The target, a thioredoxin-like fold domain-containing protein from the PVC group: MRKIQVLGAGCSKCRTLAANAEQAVTDAGVEGEVVKVQEIADILAFDGVRALPALAVDGEVKACGRVLSPDEIRKLIG

The starting design, an 84-residue minibinder: NNLSEKNRKKVLILLISIREALKDDEKEVGIEFAVKAFDYIKGLVKNVDPELAEKIEYLLERRDDPSFSDDAMDLADEIKKKYQ

Predicted complex (target, then binder):
Amino acid sequence: MRKIQVLGAGCSKCRTLAANAEQAVTDAGVEGEVVKVQEIADILAFDGVRALPALAVDGEVKACGRVLSPDEIRKLIG
Amino acid sequence: NNLSEKNRKKVLILLISIREALKDDEKEVGIEFAVKAFDYIKGLVKNVDPELAEKIEYLLERRDDPSFSDDAMDLADEIKKKYQ
């Protein structure tokens, strides 16, 4: 099962990114869980966060500072 | 009174995030994040920069003021100049 972490404040950009990640999981047909990470200490525990929102796959940060499309996320999760 | 490289990077990331959160359409969500992020920065700097920690505390005491977002952005710029 894949874990997709959406790191951020929970504002509009973060919610859109999470919705796009849910769509990507559906489109890819994989077993996946989208998890929102919104506490400062938890966000900073990820290596490589340079801006919010950020997206991580299985704990590895893949993108920072922008809202990825469902297709972009689908390519990251397979 | 040196801030470690790891903590300096954390401060700088949080300042970028504060600015973006305060510009978001959901103002209350942005203010809540900025308060939490500044509180975290205060903890990182209190032993090495107690005057900055006091400035942050004064800002946080005024979170309900209409000027909070402007004052928060000003303080974020001040901190960025110091630690960039």

The site on the target combined a largely hydrophobic patch (helical I40, A41 and L44, with loop residues V49 and L52) and a loop of small residues (A9, G10 and C11). Polar S12, K13, R15, E39 and R50 completed it. From the binder's first helix, K10, I13, L14 and S17 lay against the patch, while E20 paired with target K13. In the following loop, binder D24 met target C11 and S12, and binder E26 paired with target R15. The second helix contributed V29, F33 and Y40.

All structures and outcomes described here were computed, and remain predictions untested by experiment. Each step was applied to the running best, and its changes were carried forward only if predicted binding improved.

## Step 1: P50E and D65E

With P50E and D65E, predicted binding persisted about unchanged relative to the starting design. Neither binder position, one in the third helix and one in a loop, made lasting contact with the target before or after, which probably explains the indifference to added charge.

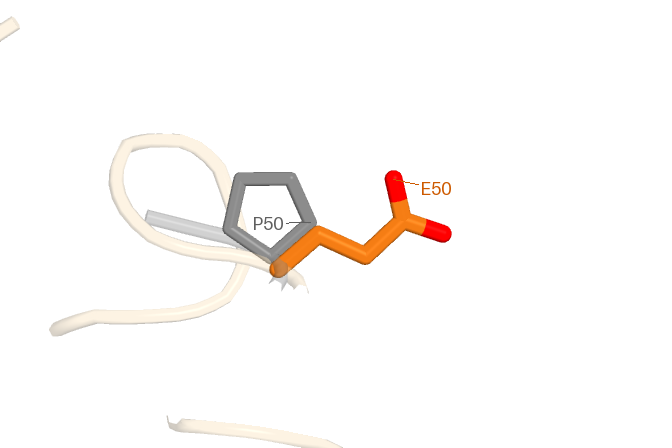
Binder P50E, with no target residue near enough to draw; the close-ups show old side chains in gray, new ones in orange and target residues in blue. Only one of the repeated predictions is pictured each time, with dashes for its possible hydrogen bonds; the description keeps to bonds found in a majority of the models.

## Step 2: F33M

Given F33M, the model expected diminished binding. The phenylalanine had rested against target A9, I40 and L52, whereas methionine reached A9 and C11, and binder D24 lost its packing against target C11. A flexible chain seemed a poor substitute for a broad ring spanning target A9 and I40.

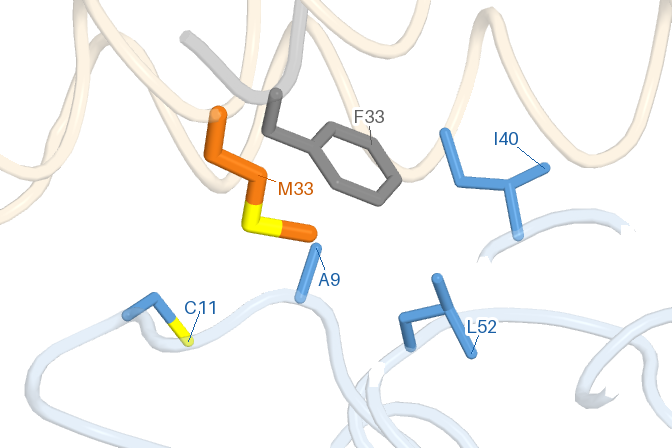
Binder F33M beside target A9, C11, I40 and L52.

## Step 3: D24T

D24T was likely neutral for binding, relative to the running best. Aspartate had packed against target C11 and hydrogen-bonded to S12, while threonine only grazed C11. Binder E26 gained a hydrogen bond to the backbone of target S12, which may have offset the loss.

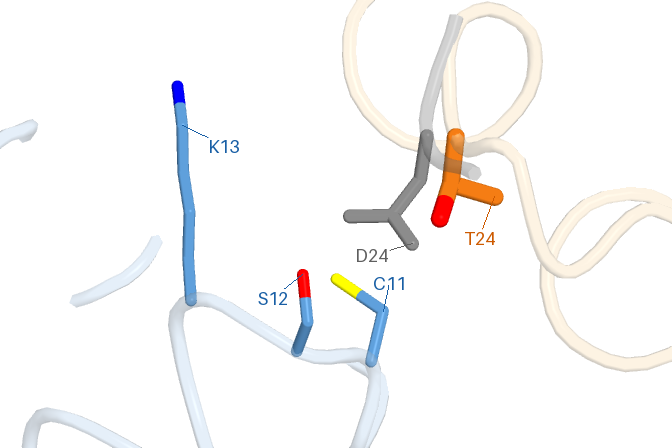
Binder D24T with target C11, S12 and K13.

## Step 4: I13V and L14E

When I13V and L14E were put into the binder, predicted affinity fell sharply. I13 had lain against target V49 and R50, and L14 against target I40 and L44; afterwards the binder could not be placed reliably. The cost of burying a charge on hydrophobic surface was a plausible cause, although this step did not separate the changes.

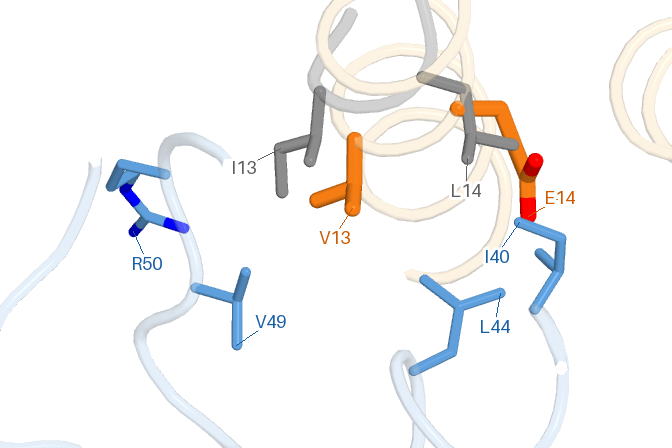
Binder I13V and L14E with target I40, L44, V49 and R50.

## Step 5: A37M and Y40V

A37M and Y40V likely made a poorer binder than the running best. Tyrosine had covered target I40, A41 and L44, of which valine retained only I40. Methionine, like alanine, merely brushed target I40, adding a faint touch on L52. Binder S17 and F33 gained contacts, but L14 came away from target I40, and D24 from target C11. Reduced coverage of the target helix may have contributed.

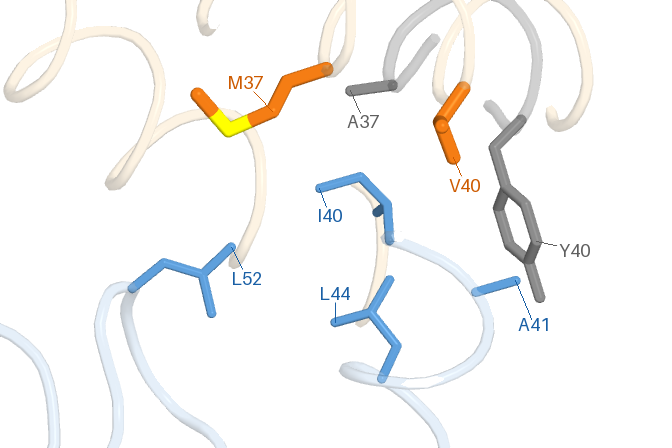
Binder Y40V and A37M near target I40, A41, L44 and L52.

## Step 6: E20D

With E20D, computed binding stayed about level with the running best. The shorter acid gave up the salt bridge to target K13 and only skimmed target L52, which binder F33 no longer packed against. Neither lost contact appeared essential.

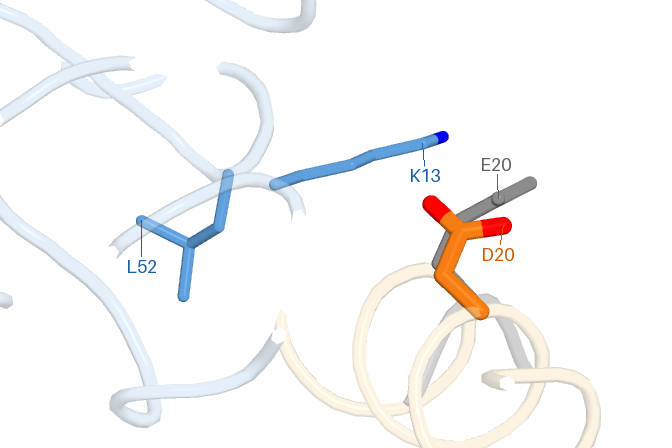
Binder E20D with target K13 and L52.

## Step 7: L14D

Given L14D, the model expected greatly diminished binding. Leucine had packed against target I40 and L44, and with aspartate no dependable bound arrangement emerged. This change isolated position 14 and supported the reading of step 4: a carboxylate there would probably have to shed water without finding a polar partner.

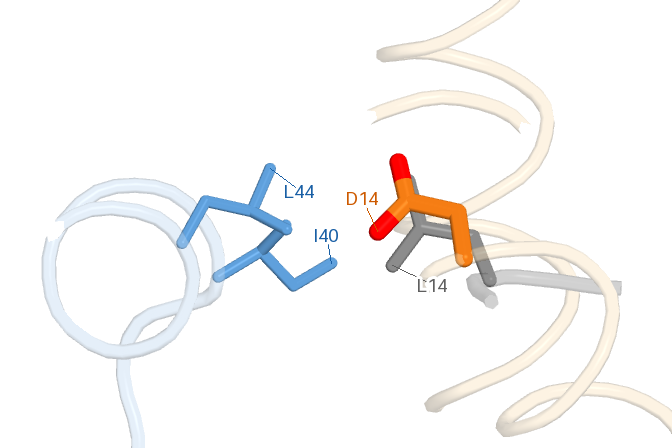
Binder L14D with target I40 and L44.

## Step 8: A37F

A37F was likely detrimental to binding. Where alanine had scarcely reached target I40, the ring packed against both A9 and I40, and binder I13 and F33 gained contacts with target L44 and G10, respectively. However, binder L14 lost target L44, and binder D24 and V29 both lost target C11. The added bulk apparently displaced better packing than it supplied.

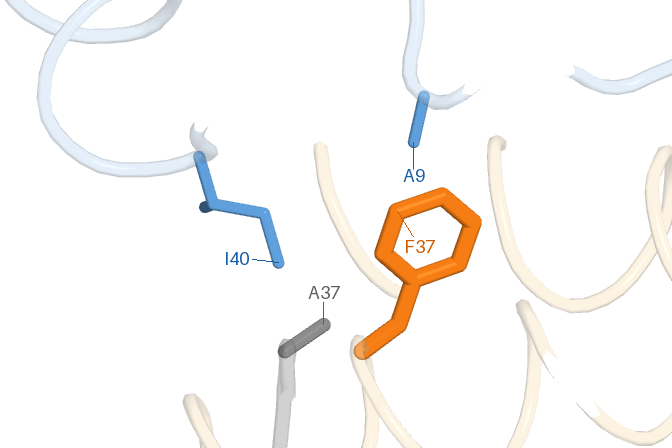
Binder A37F beside target A9 and I40.

## Step 9: S17A

When S17A was introduced, predicted affinity rose, and this design became the running best. Both serine and alanine packed against target L52, and the only other difference was that binder F33 lost that leucine, so the contacts alone did not explain the gain. Alanine favors helices and avoids placing a hydroxyl against a nonpolar side chain, and either property may have helped.

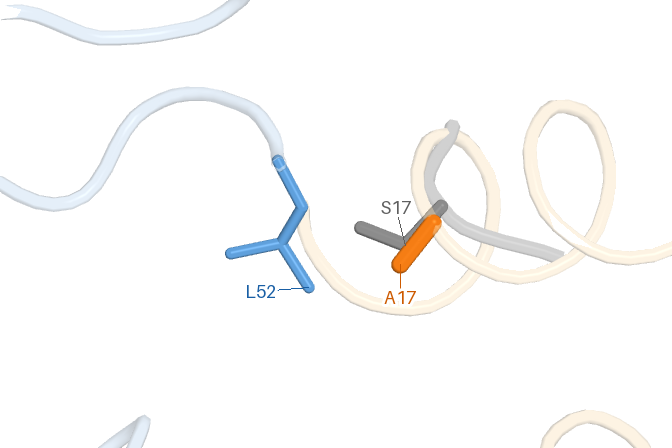
Binder S17A beside target L52.

## Step 10: K10H and I16D

K10H and I16D likely gave a better binder than the running best, and both were carried forward with S17A. Histidine lay against target L44, as lysine had. Isoleucine 16 had lightly touched target R50 and A51, whereas aspartate made no persistent contact, and binder I13 lost target V49. These contacts offered no clear explanation, and neither change could be credited alone.

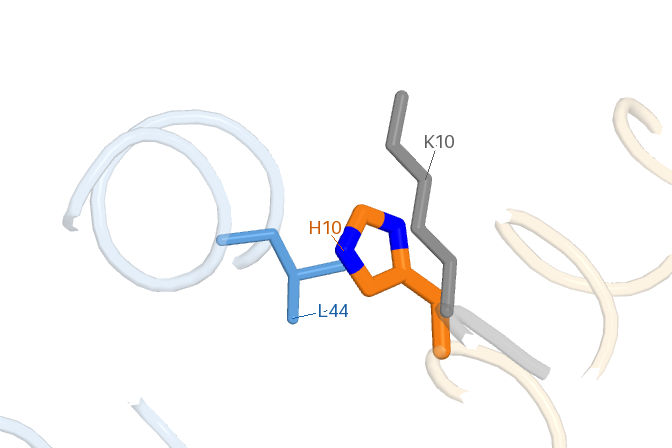
Binder K10H beside target L44.

## Step 11: F33V and Y40K

With F33V and Y40K, modelled binding deteriorated severely. Valine kept target A9 but exchanged I40 for C11, and lysine kept target I40 and L44 but not A41. Binder L14 lost target L44, binder V29 lost target C11, and a salt bridge present in the running best, from binder K36 to target E39, disappeared. Removing both aromatic rings seemed to loosen the whole interface.

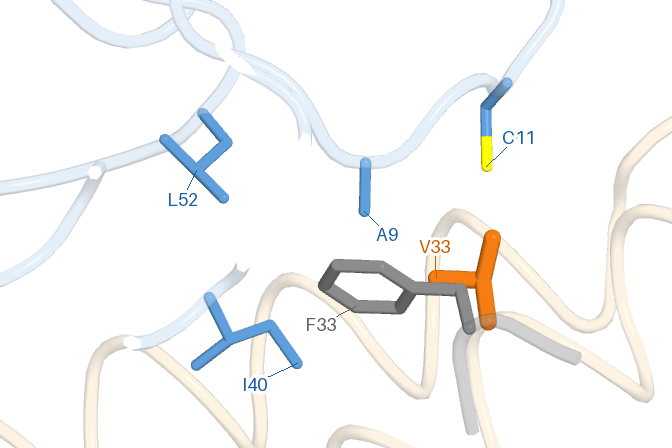
Binder F33V with target A9, C11, I40 and L52.

## Step 12: A17V and D24M

Given A17V and D24M, weaker binding was expected. Valine still met target L52 and methionine still met target C11, but the aspartate's hydrogen bonds to target S12 were gone. So were the salt bridges to target K13 and E39, while binder I13 shifted from target R50 to L44. New packing by binder E20 and E26 apparently did not compensate. Either extra bulk at position 17 or lost polarity at 24 could have been responsible.

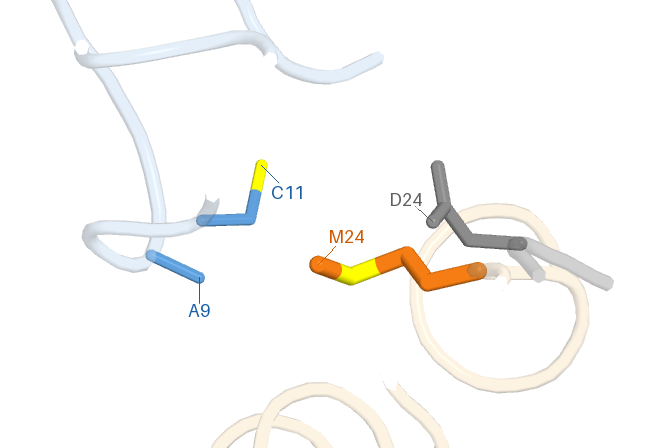
Binder D24M near target A9 and C11, with the old binder laid onto the new pose.

## Step 13: L14M and D24I

L14M with D24I was likely very detrimental to binding. Methionine preserved the contacts with target I40 and L44, and isoleucine kept target C11 but could not hydrogen-bond to S12 through its side chain. Binder E26 bonded to the backbone of target S12, as in step 3, yet here binder V29 also lost target C11. Because D24T had been tolerated, the missing aspartate seemed an incomplete explanation for so large a fall.

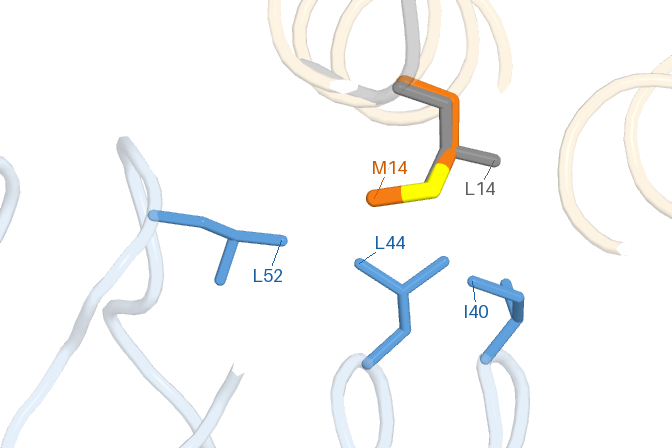
Binder L14M with target I40, L44 and L52.

## Step 14: K36L and A37V

When K36L and A37V entered the binder, predicted affinity dropped steeply. Leucine forfeited the salt bridge to target E39 and found no stable replacement. Valine packed more fully than alanine against target I40, but binder L14 lost target L44 and binder Y40 lost target A41. Both the missing charge pair and crowding at position 37 may have mattered.

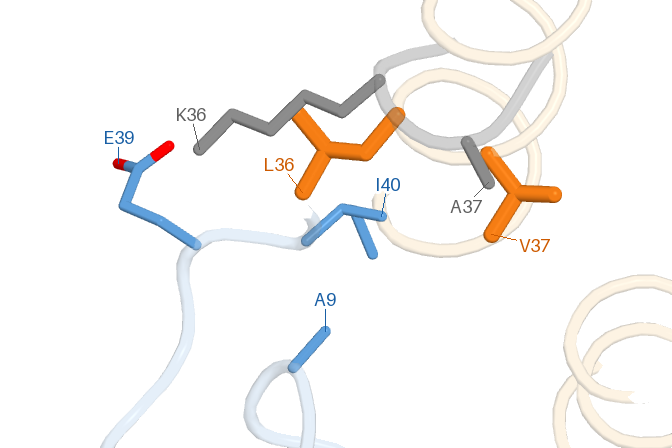
Binder K36L and A37V with target A9, E39 and I40.

## Step 15: G30N

G30N likely produced a poorer binder than the running best. Glycine and asparagine each made only glancing contact with target C11, but binder D24 and V29 no longer packed against that cysteine. The absence of a side chain at position 30 probably let the target loop approach these neighbors.

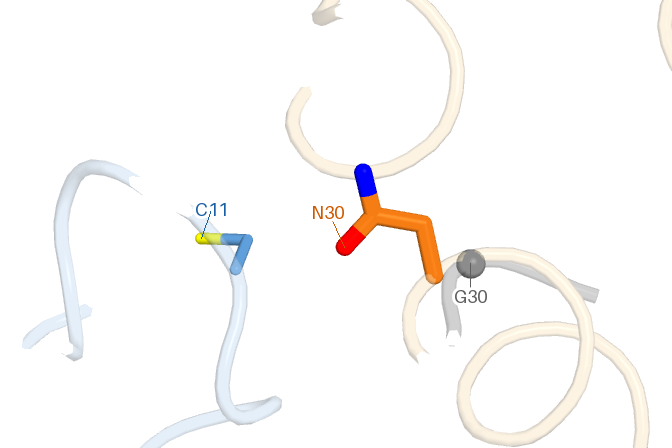
Binder G30N beside target C11.

## Step 16: A37F

With A37F, now applied to the updated running best, predicted binding deteriorated. As in step 8, a faint contact with target I40 became packing against A9 and I40, while binder L14 lost target L44 and binder D24 and V29 lost target C11. The recurrence strengthened the inference that this position had little spare room.

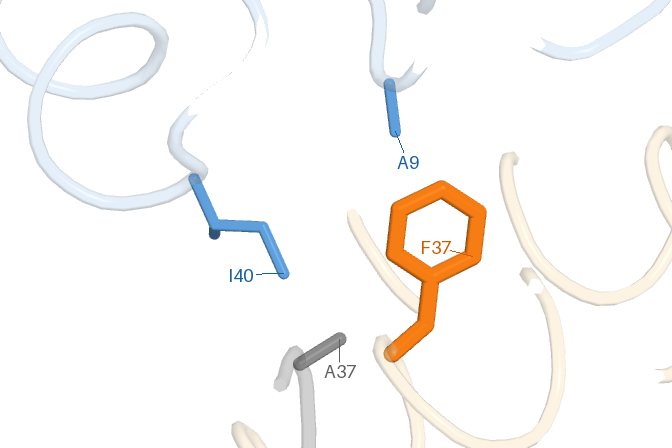
Binder A37F with target A9 and I40.

## Step 17: E26V and Y40F

Given E26V and Y40F, the model expected reduced binding. Phenylalanine retained the tyrosine's contacts with target I40, A41 and L44, while valine could not keep the salt bridge to target R15. Binder D24 paired with that arginine instead but lost a hydrogen bond to target S12, and binder V29 left target C11. The contacts pointed toward E26V, although a role for the tyrosine hydroxyl could not be excluded.

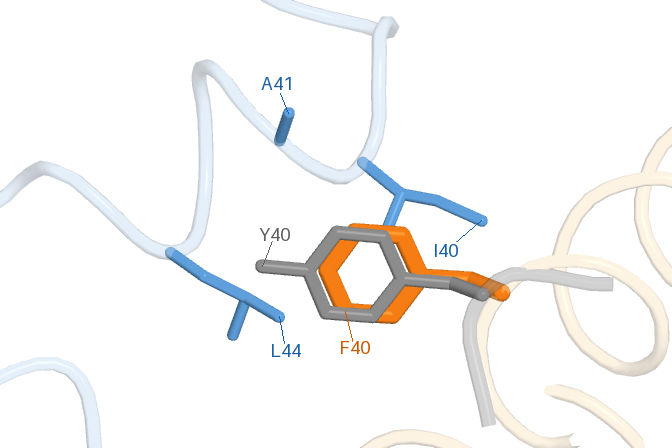
Binder Y40F with target I40, A41 and L44.

## Step 18: I13A and E26F

I13A with E26F was likely highly damaging to binding. Isoleucine had packed against target R50, whereas alanine hardly reached V49 or R50. Phenylalanine replaced the salt bridge to target R15 with packing against S12 and R15, and binder K36 lost its pairing with target E39. The ring apparently could not make up for these losses, though each change's share remained unresolved.

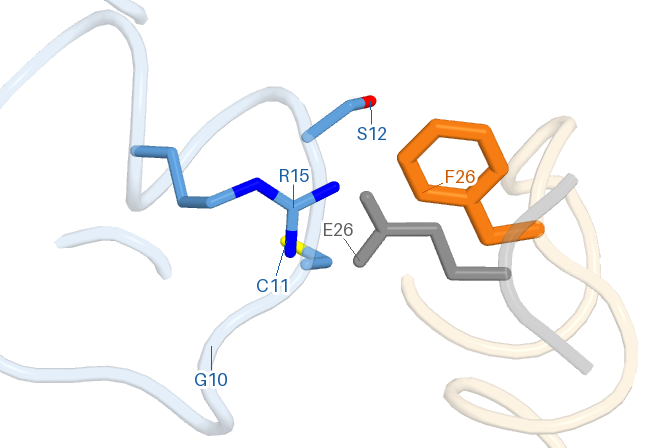
Binder E26F with target G10, C11, S12 and R15.

## Step 19: E20D and E32R

When E20D and E32R were put into the binder, predicted affinity rose, and both were kept. Aspartate traded the salt bridge to target K13 for slight contact with K13 and L52, and position 32 had no sustained target contact as either residue. E20D alone had been neutral on the starting design, hinting at a role for E32R or the combination. The contacts did not explain the gain, though longer-range electrostatics were one possibility.

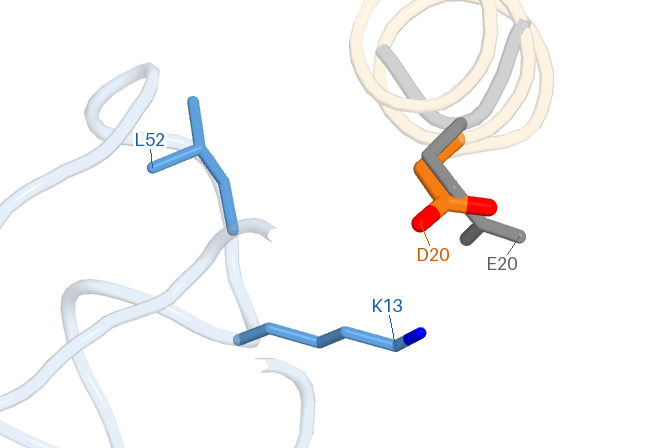
Binder E20D beside target K13 and L52.

## The final design and the target's preferences

The best design carried K10H, I16D, S17A, E20D and E32R. It was predicted to bind far better than the starting design, with a confidently modelled interface.

Its sequence: NNLSEKNRKHVLILLDAIRDALKDDEKEVGIRFAVKAFDYIKGLVKNVDPELAEKIEYLLERRDDPSFSDDAMDLADEIKKKYQ

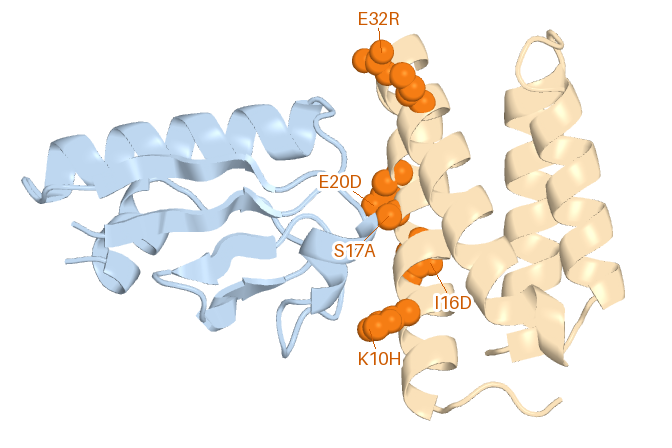
The whole final complex, with the target in pale blue, the binder in pale orange and side chains that differ from the start as orange spheres.

The predictions favored a hydrophobic center, with leucine at binder position 14 against target I40 and L44, and aromatic rings at binder positions 33 and 40 covering target A9, I40, A41 and L44. Alongside these, binder H10 met target L44, I13 met target R50, and a small nonpolar A17 met target L52. Binder V29 rested on target C11, and every variant that lost this contact was predicted to bind less well.

Around that center, the favored designs retained binder D24 for hydrogen bonding to target S12, acidic E26 for target R15, and basic K36 for target E39. The evidence for these came from paired changes, and threonine was tolerated at position 24, while the salt bridge to target K13 appeared dispensable. The predictions argued against an acid at binder position 14, loss of the aromatic rings, and larger residues in place of G30 or A37, where added bulk came at the expense of neighboring contacts.